Engineer: What surface does this minibinder cover on its target, a DUF3244 domain-containing protein from Alistipes sp.?

Target: MKKLFLFIVVLFLGNAYAQNGQVMHEIVMKHGLNPSFTRPIKPRSVKPVEAYINYDFEEIEVNFNDDLEKVVVVIQDQTGQEVCSYCCDTNSEPVVSLPLPISEGAYTLRVMGETYEGEGVFDL

Starting binder: SVVVLEVVEVGDHVLTLYRFPDGDRIYFLVYLLNRRTGAELHMTSDDERAARRAYFRQLEKIQ

The predicted pose of the binder on its target:
């Protein structure tokens, strides 16, 4: 009886750990959203910025596929209030991470720089 | 007036927690500066407990 119980517990714990994988969700970025720029700004890549929610690490991972120089990465809540921002140089940091908001709701991820402006929406 | 609640320096990083009034509201700011690269992270909240959790989570990452 004790050996059967231990066997069942080990199988249950092992199966639970084997089923816990990382979950990534793409935030689709749309760029060229600011018509007030006075000169053409054309990124070289098809997807200059790719962004993902990493639910396991509770972070938003932002990948810069082009050199966008200095950028500000901002998370806005559904009222438009900035809850997080990260200012960096994409040359030295081609991959950055921002903390995922804790509250449920709709959010906007914005990336703003001299040569790129884009945004993507996500829900938590 | 702006009040510094926590501050720590770890290597090239300076991590600070502020409390600041904005009109009749009080906000909290977690600010992380990398002095080597100039990168800056700002996180704001109107909840002190959430801001302190964010501060200590950042501290864990830079240690």
């Amino acid at each position: 009886m004790k050996k059967l119980f231990l066997f069942i517990v080990v199988l249950f714990l092992g199966n639970a750990y084997a089923q816990n994988g990382q979950v990534m969700h793409e935030i689709v970025m749309k760029h060229g959203l600011n018509p007030s720029f006075t000169r053409p700004i054309k990124p070289r890549s098809v997807k200059p910025v790719e962004a993902y929610i990493n639910y396991d690490f509770e972070e938003i991972e932002v990948n810069f596929n082009d050199d966008l120089e200095k950028v500000v990465v901002v998370i806005q809540d559904q009222t438009g209030q900035e809850v997080c921002s990260y200012c960096c140089d994409t040359n030295s940091e081609p991959v950055v991470s921002l903390p995922l908001p804790i509250s449920e709701g709709a959010y906007t991820l914005r990336v703003m720089g001299e040569t790129y402006e884009g945004e993507g929406v996500f829900d938590l | 007036s702006v009040v510094v609640l926590e501050v720590v320096e770890v290597g090239d990083h300076v991590l600070t927690l502020y409390r600041f009034p904005d009109g009749d509201r009080i906000y909290f700011l977690v600010y992380l500066l990398n002095r080597r690269t100039g990168a800056e992270l700002h996180m704001t909240s109107d909840d002190e407990r959430a801001a302190r959790r964010a501060y200590f989570r950042q501290l864990e990452k830079i240690q």

Analyst: Mainly the target strand from Val83 to Cys88, with Pro99, Ile102 and several glutamates nearby. The binder's fourth strand pairs with it through backbone hydrogen bonds. All structures and outcomes here are predicted, not measured. Each design is compared with the reference, the best one so far.

Engineer: What about binder threonine 44 to tyrosine? Thr44, on that fourth strand, hydrogen-bonds to the backbones of target Glu82 and Val83.

Analyst: The modelled interface improves greatly, and this becomes the reference. Tyr44 keeps the Val83 bond and trades the other for packing against Glu82, while binder Met43 loses contact with target Cys84. The broad ring probably covers more surface.

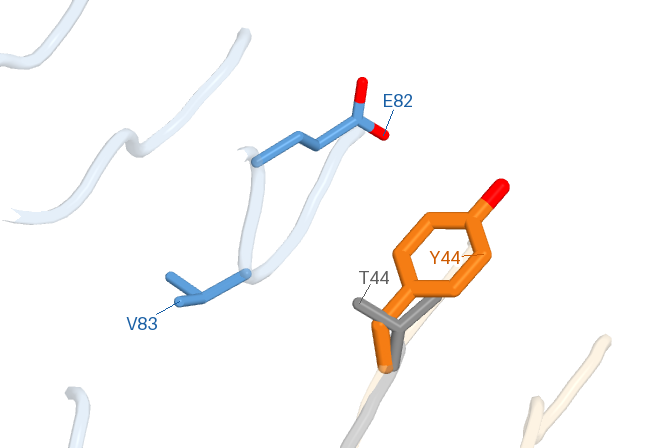
Threonine 44 to tyrosine, with the old side chain gray, the new one orange, and target Glu82 and Val83 blue. In every panel, a dashed line is a polar contact in that particular model; only those that persist from model to model count as bonds in the text.

Engineer: And tyrosine 44 to isoleucine, replacing the ring on target Glu82?

Analyst: Predicted binding is sharply reduced, so Tyr44 stays. The backbone bond survives but the packing goes, suggesting that a short, branched side chain lacks the reach.

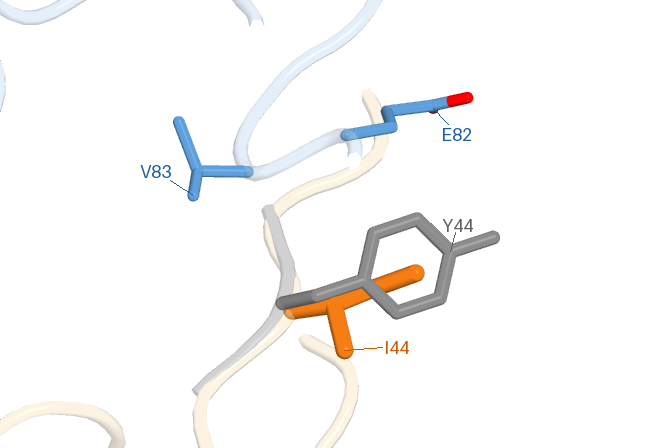
Tyrosine 44 to isoleucine near target Glu82 and Val83, with the old binder overlaid on the new pose.

Engineer: Binder Glu40 pairs its backbone with target Cys87. What does glutamate 40 to aspartate do?

Analyst: The modelled interface deteriorates, and Glu40 is kept. The bond remains and binder Ala39 gains contact with target Cys88, so contacts don't explain it. Aspartate's poorer fit to strands may.

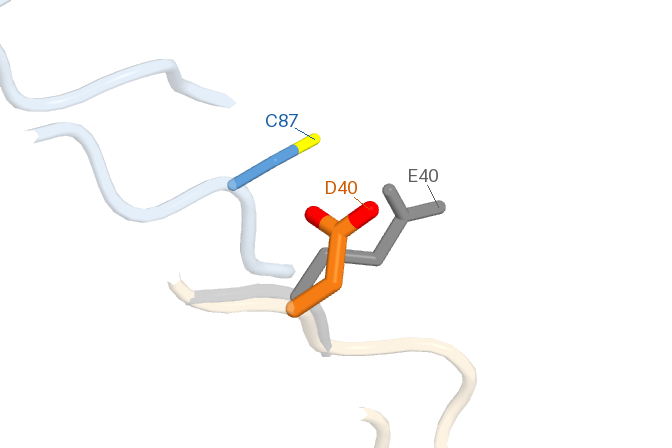
Glutamate 40 to aspartate beside target Cys87.

Engineer: How about serine 45 to tyrosine, on the same binder strand? The serine has no lasting target contact.

Analyst: Predicted binding is improved, and Tyr45 joins the reference. It makes no consistent contact here either, but its neighbor Tyr44 now rests against target Val83, so the benefit may be indirect.

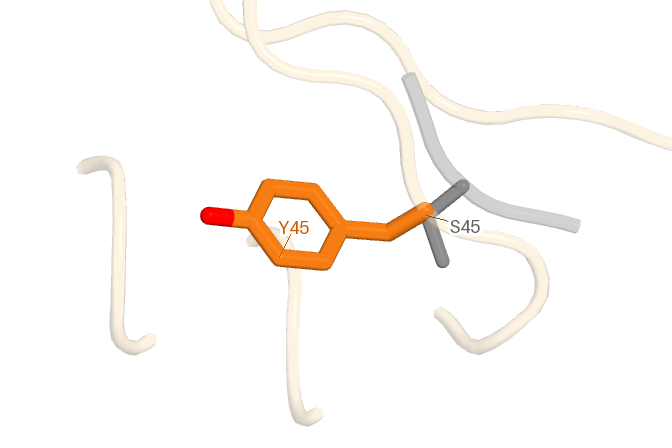
Serine 45 to tyrosine, with no target residue close enough to draw.

Engineer: On the binder's third strand, Tyr27 also lacks a regular partner. What follows from tyrosine 27 to arginine?

Analyst: The modelled interface improves, so Arg27 is carried forward. It grazes target Gln81 and Glu82, and binder Arg25 gains a hydrogen bond to Gln81. Positive charge plausibly suits this acidic loop.

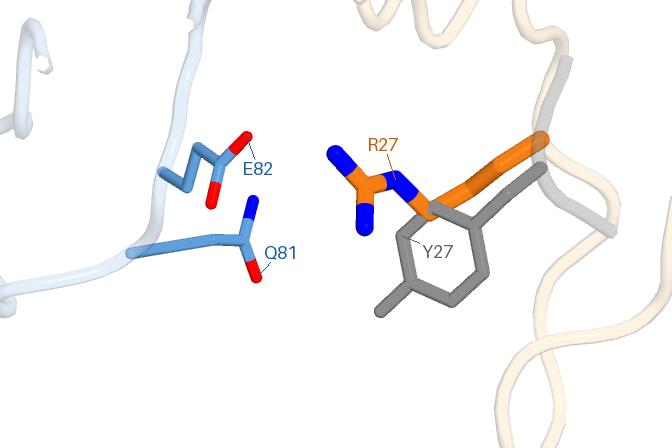
Tyrosine 27 to arginine near target Gln81 and Glu82.

Engineer: Back on the pairing strand, Ala39 sits against target Tyr86. What happens with alanine 39 to tryptophan?

Analyst: Predicted binding is greatly reduced, and Ala39 remains. Tryptophan reaches target Cys88, Asp89, Ser92 and Glu93 but leaves Tyr86. It probably cannot fit where the methyl group sits, and the new contacts seem not to compensate.

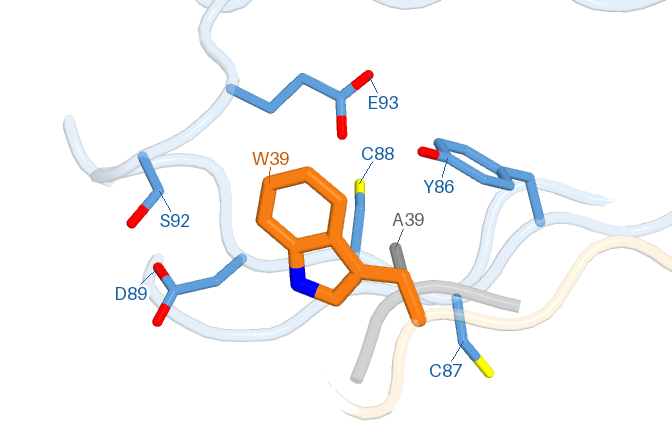
Alanine 39 to tryptophan with target Tyr86, Cys88, Asp89, Ser92 and Glu93.

Engineer: And binder arginine 25 to asparagine, where the arginine hydrogen-bonds to target Gln81?

Analyst: Predicted binding is essentially unchanged, and the reference stands. Asn25 loses the bond, which suggests it contributes little.

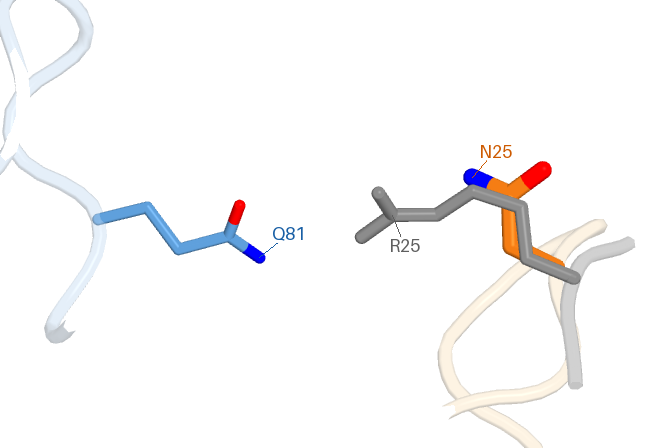
Arginine 25 to asparagine near target Gln81.

Engineer: Binder Arg27 brushes target Gln81 and Glu82. What about arginine 27 to lysine?

Analyst: The modelled interface holds about level, so Arg27 stays. Lysine grazes only Gln81, and the bond from binder Arg25 disappears. Keeping the positive charge may be enough.

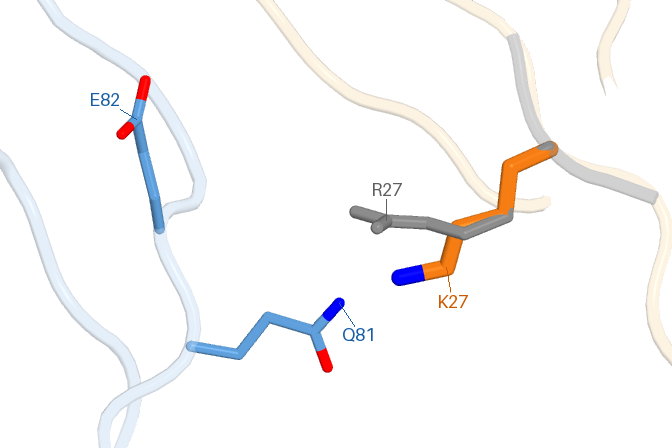
Arginine 27 to lysine near target Gln81 and Glu82.

Engineer: And arginine 27 to glutamate, beside the same loop?

Analyst: Predicted binding is reduced, and the substitution is dropped. Glu27 has no stable contact, although binder Arg25 gains a salt bridge to target Asp77 and a hydrogen bond to Thr79, and binder Ile26 meets target Gln81. Repulsion from Glu82 would fit, since arginine and lysine both fare better.

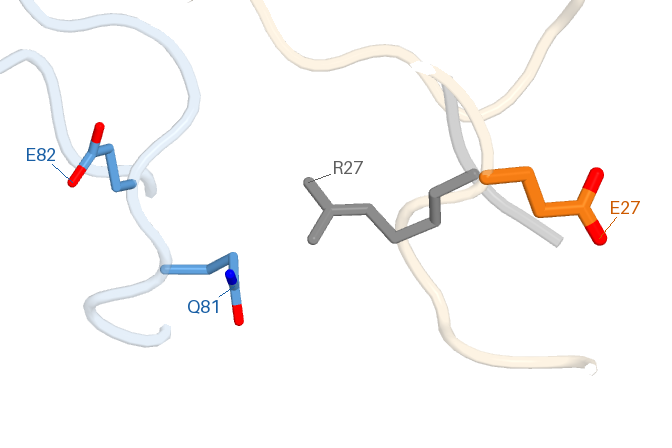
Arginine 27 to glutamate near target Gln81 and Glu82.

Engineer: What of binder glutamate 40 to arginine, at the backbone pairing with target Cys87?

Analyst: There is no appreciable change in predicted binding, so Glu40 stays. Arginine keeps the bond and adds packing against Cys87. Given the aspartate result, suiting a strand seems to matter more here than charge.

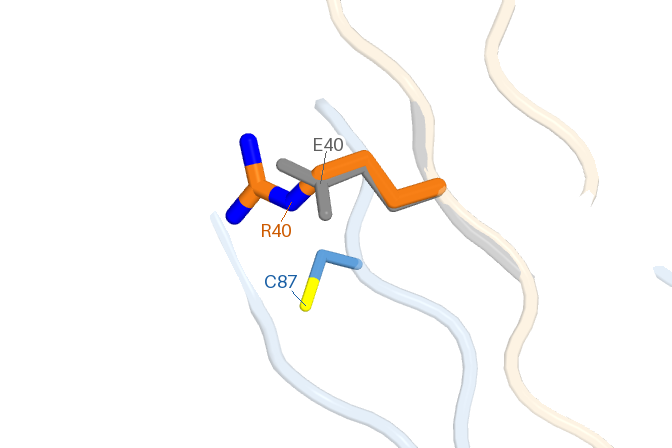
Glutamate 40 to arginine beside target Cys87.

Engineer: In the binder's helix, Ala50 just reaches target Ile102. How does alanine 50 to glutamate fare?

Analyst: It leaves predicted binding about the same and isn't kept. Glu50 lies more fully against Ile102, but a charged side chain may gain little from a hydrophobic partner.

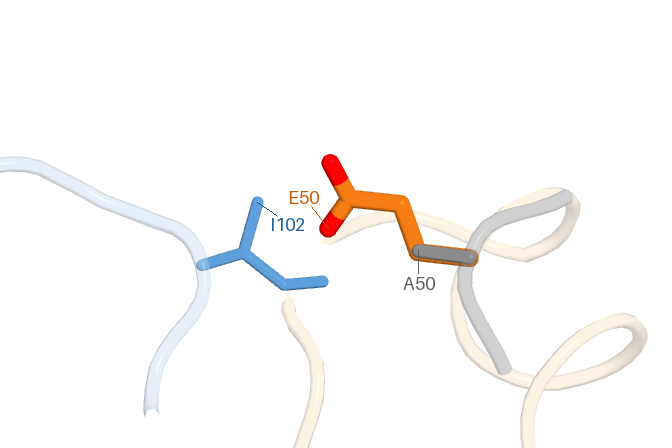
Alanine 50 to glutamate beside target Ile102.

Engineer: Met43, on the pairing strand, rests on target Pro99. What about methionine 43 to arginine?

Analyst: The modelled interface deteriorates severely, leaving the reference as it is. The binder can't be placed reliably, so there are no new contacts to read. Burying a long, charged side chain in a hydrophobic patch is the likely problem.

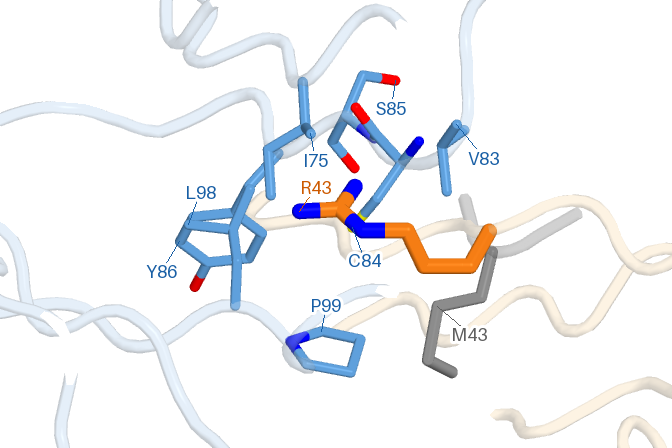
Methionine 43 to arginine, overlaid on the earlier pose, with target residues including Val83, Cys84, Leu98 and Pro99.

Engineer: Its neighbor His42 pairs with the backbone of target Ser85. What does histidine 42 to phenylalanine give?

Analyst: Predicted binding is effectively unchanged, and His42 stays. Phenylalanine makes the same backbone bond, which presumably depends little on the ring.

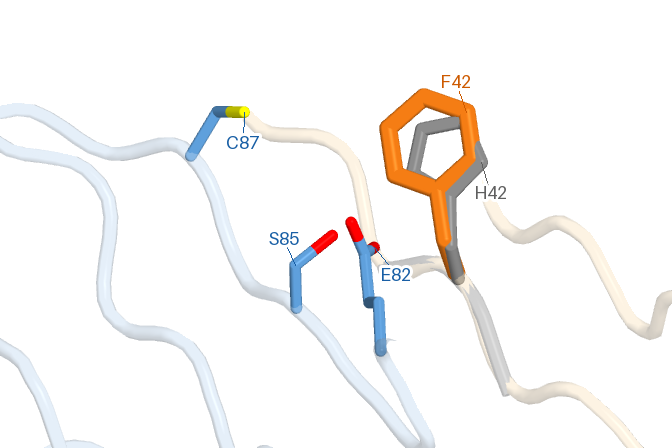
Histidine 42 to phenylalanine with target Glu82, Ser85 and Cys87.

Engineer: And arginine 57 to leucine in the binder's helix? In the reference, Arg57 hydrogen-bonds to the backbone of target Phe57.

Analyst: The modelled interface fares much the same, so Arg57 remains. Leucine has no persistent contact, implying that this bond is dispensable.

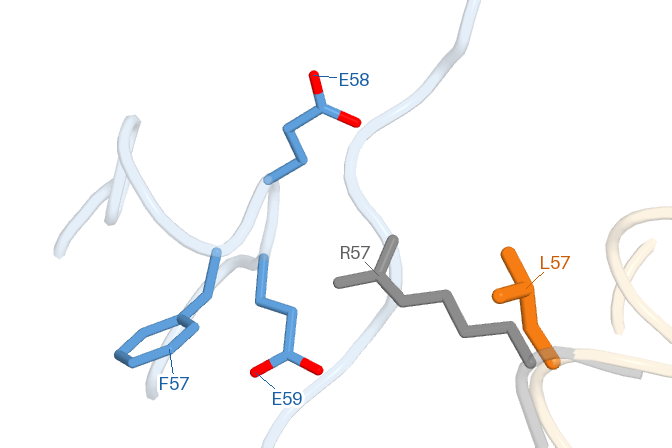
Arginine 57 to leucine near target Phe57, Glu58 and Glu59.

Engineer: What about binder methionine 43 to alanine, at the contact with target Pro99?

Analyst: Predicted binding is improved, making this the reference. Ala43 lightly touches target Val83, Cys84 and Pro99. Binder Leu41 gains packing against Pro99, and binder Arg53 a salt bridge to target Glu58. A small nonpolar residue may let the chains settle together, which also fits the arginine result.

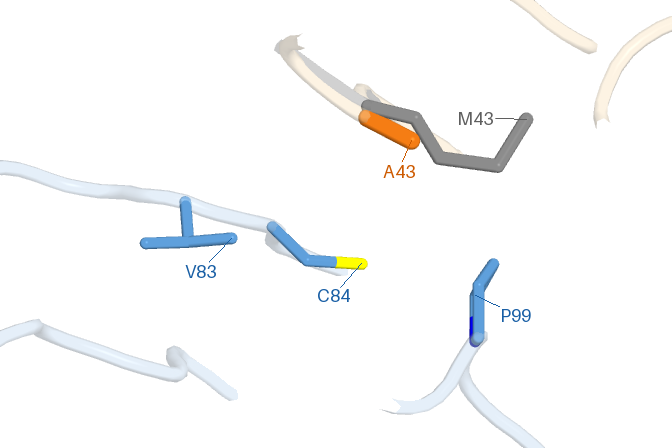
Methionine 43 to alanine with target Val83, Cys84 and Pro99.

Engineer: And binder histidine 42 to asparagine, at the backbone bond with target Ser85?

Analyst: No real difference appears in predicted binding, and His42 is retained. The bond persists with all three residues, so the backbone probably does the work.

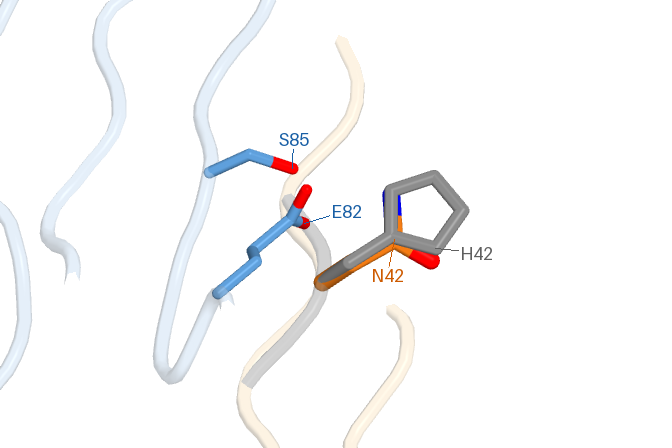
Histidine 42 to asparagine near target Glu82 and Ser85.

Engineer: Phe56, in the binder's helix, has no sustained target contact. What about phenylalanine 56 to tyrosine?

Analyst: Predicted binding is about unchanged, and Phe56 stays. Tyrosine finds no target partner either, so its hydroxyl apparently adds nothing.

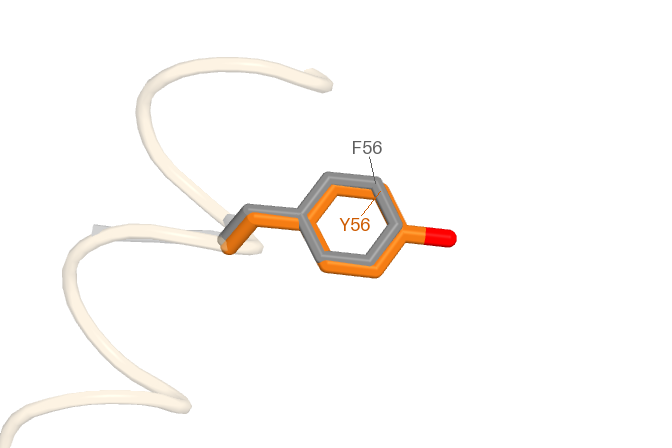
Phenylalanine 56 to tyrosine, with no target residue close enough to draw.

Engineer: Which design is best overall?

Analyst: The one combining threonine 44 to tyrosine, serine 45 to tyrosine, tyrosine 27 to arginine and methionine 43 to alanine. Its interface is confidently modelled, and predicted binding is greatly improved over the start.

Its sequence: SVVVLEVVEVGDHVLTLYRFPDGDRIRFLVYLLNRRTGAELHAYYDDERAARRAYFRQLEKIQ

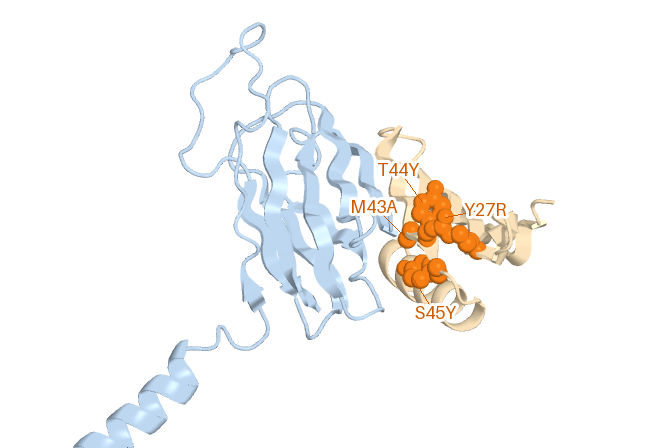
The final complex, with the target pale blue, the binder pale orange and the substituted side chains as orange spheres.

Engineer: So what does this target want from a binder?

Analyst: The predictions favor a strand whose positions 40, 42 and 44 pair with the backbones of target Cys87, Ser85 and Val83. Binder position 40 takes glutamate or arginine, 42 is tolerant, and 44 does best with tyrosine over target Glu82 and Val83. Tyrosine is also favored at 45, which meets target Ile102 in the final model.

Toward target Tyr86 and Pro99, they favor small alanines at binder positions 39 and 43, flanking Leu41. A positive residue at 27 suits the loop around target Glu82. Binder Arg53 and Lys61 form salt bridges with target Glu58 and Glu59, though no substitution tests their worth.

They disfavor bulky tryptophan at binder position 39, aspartate at 40, arginine at 43, isoleucine at 44 and negative charge at 27.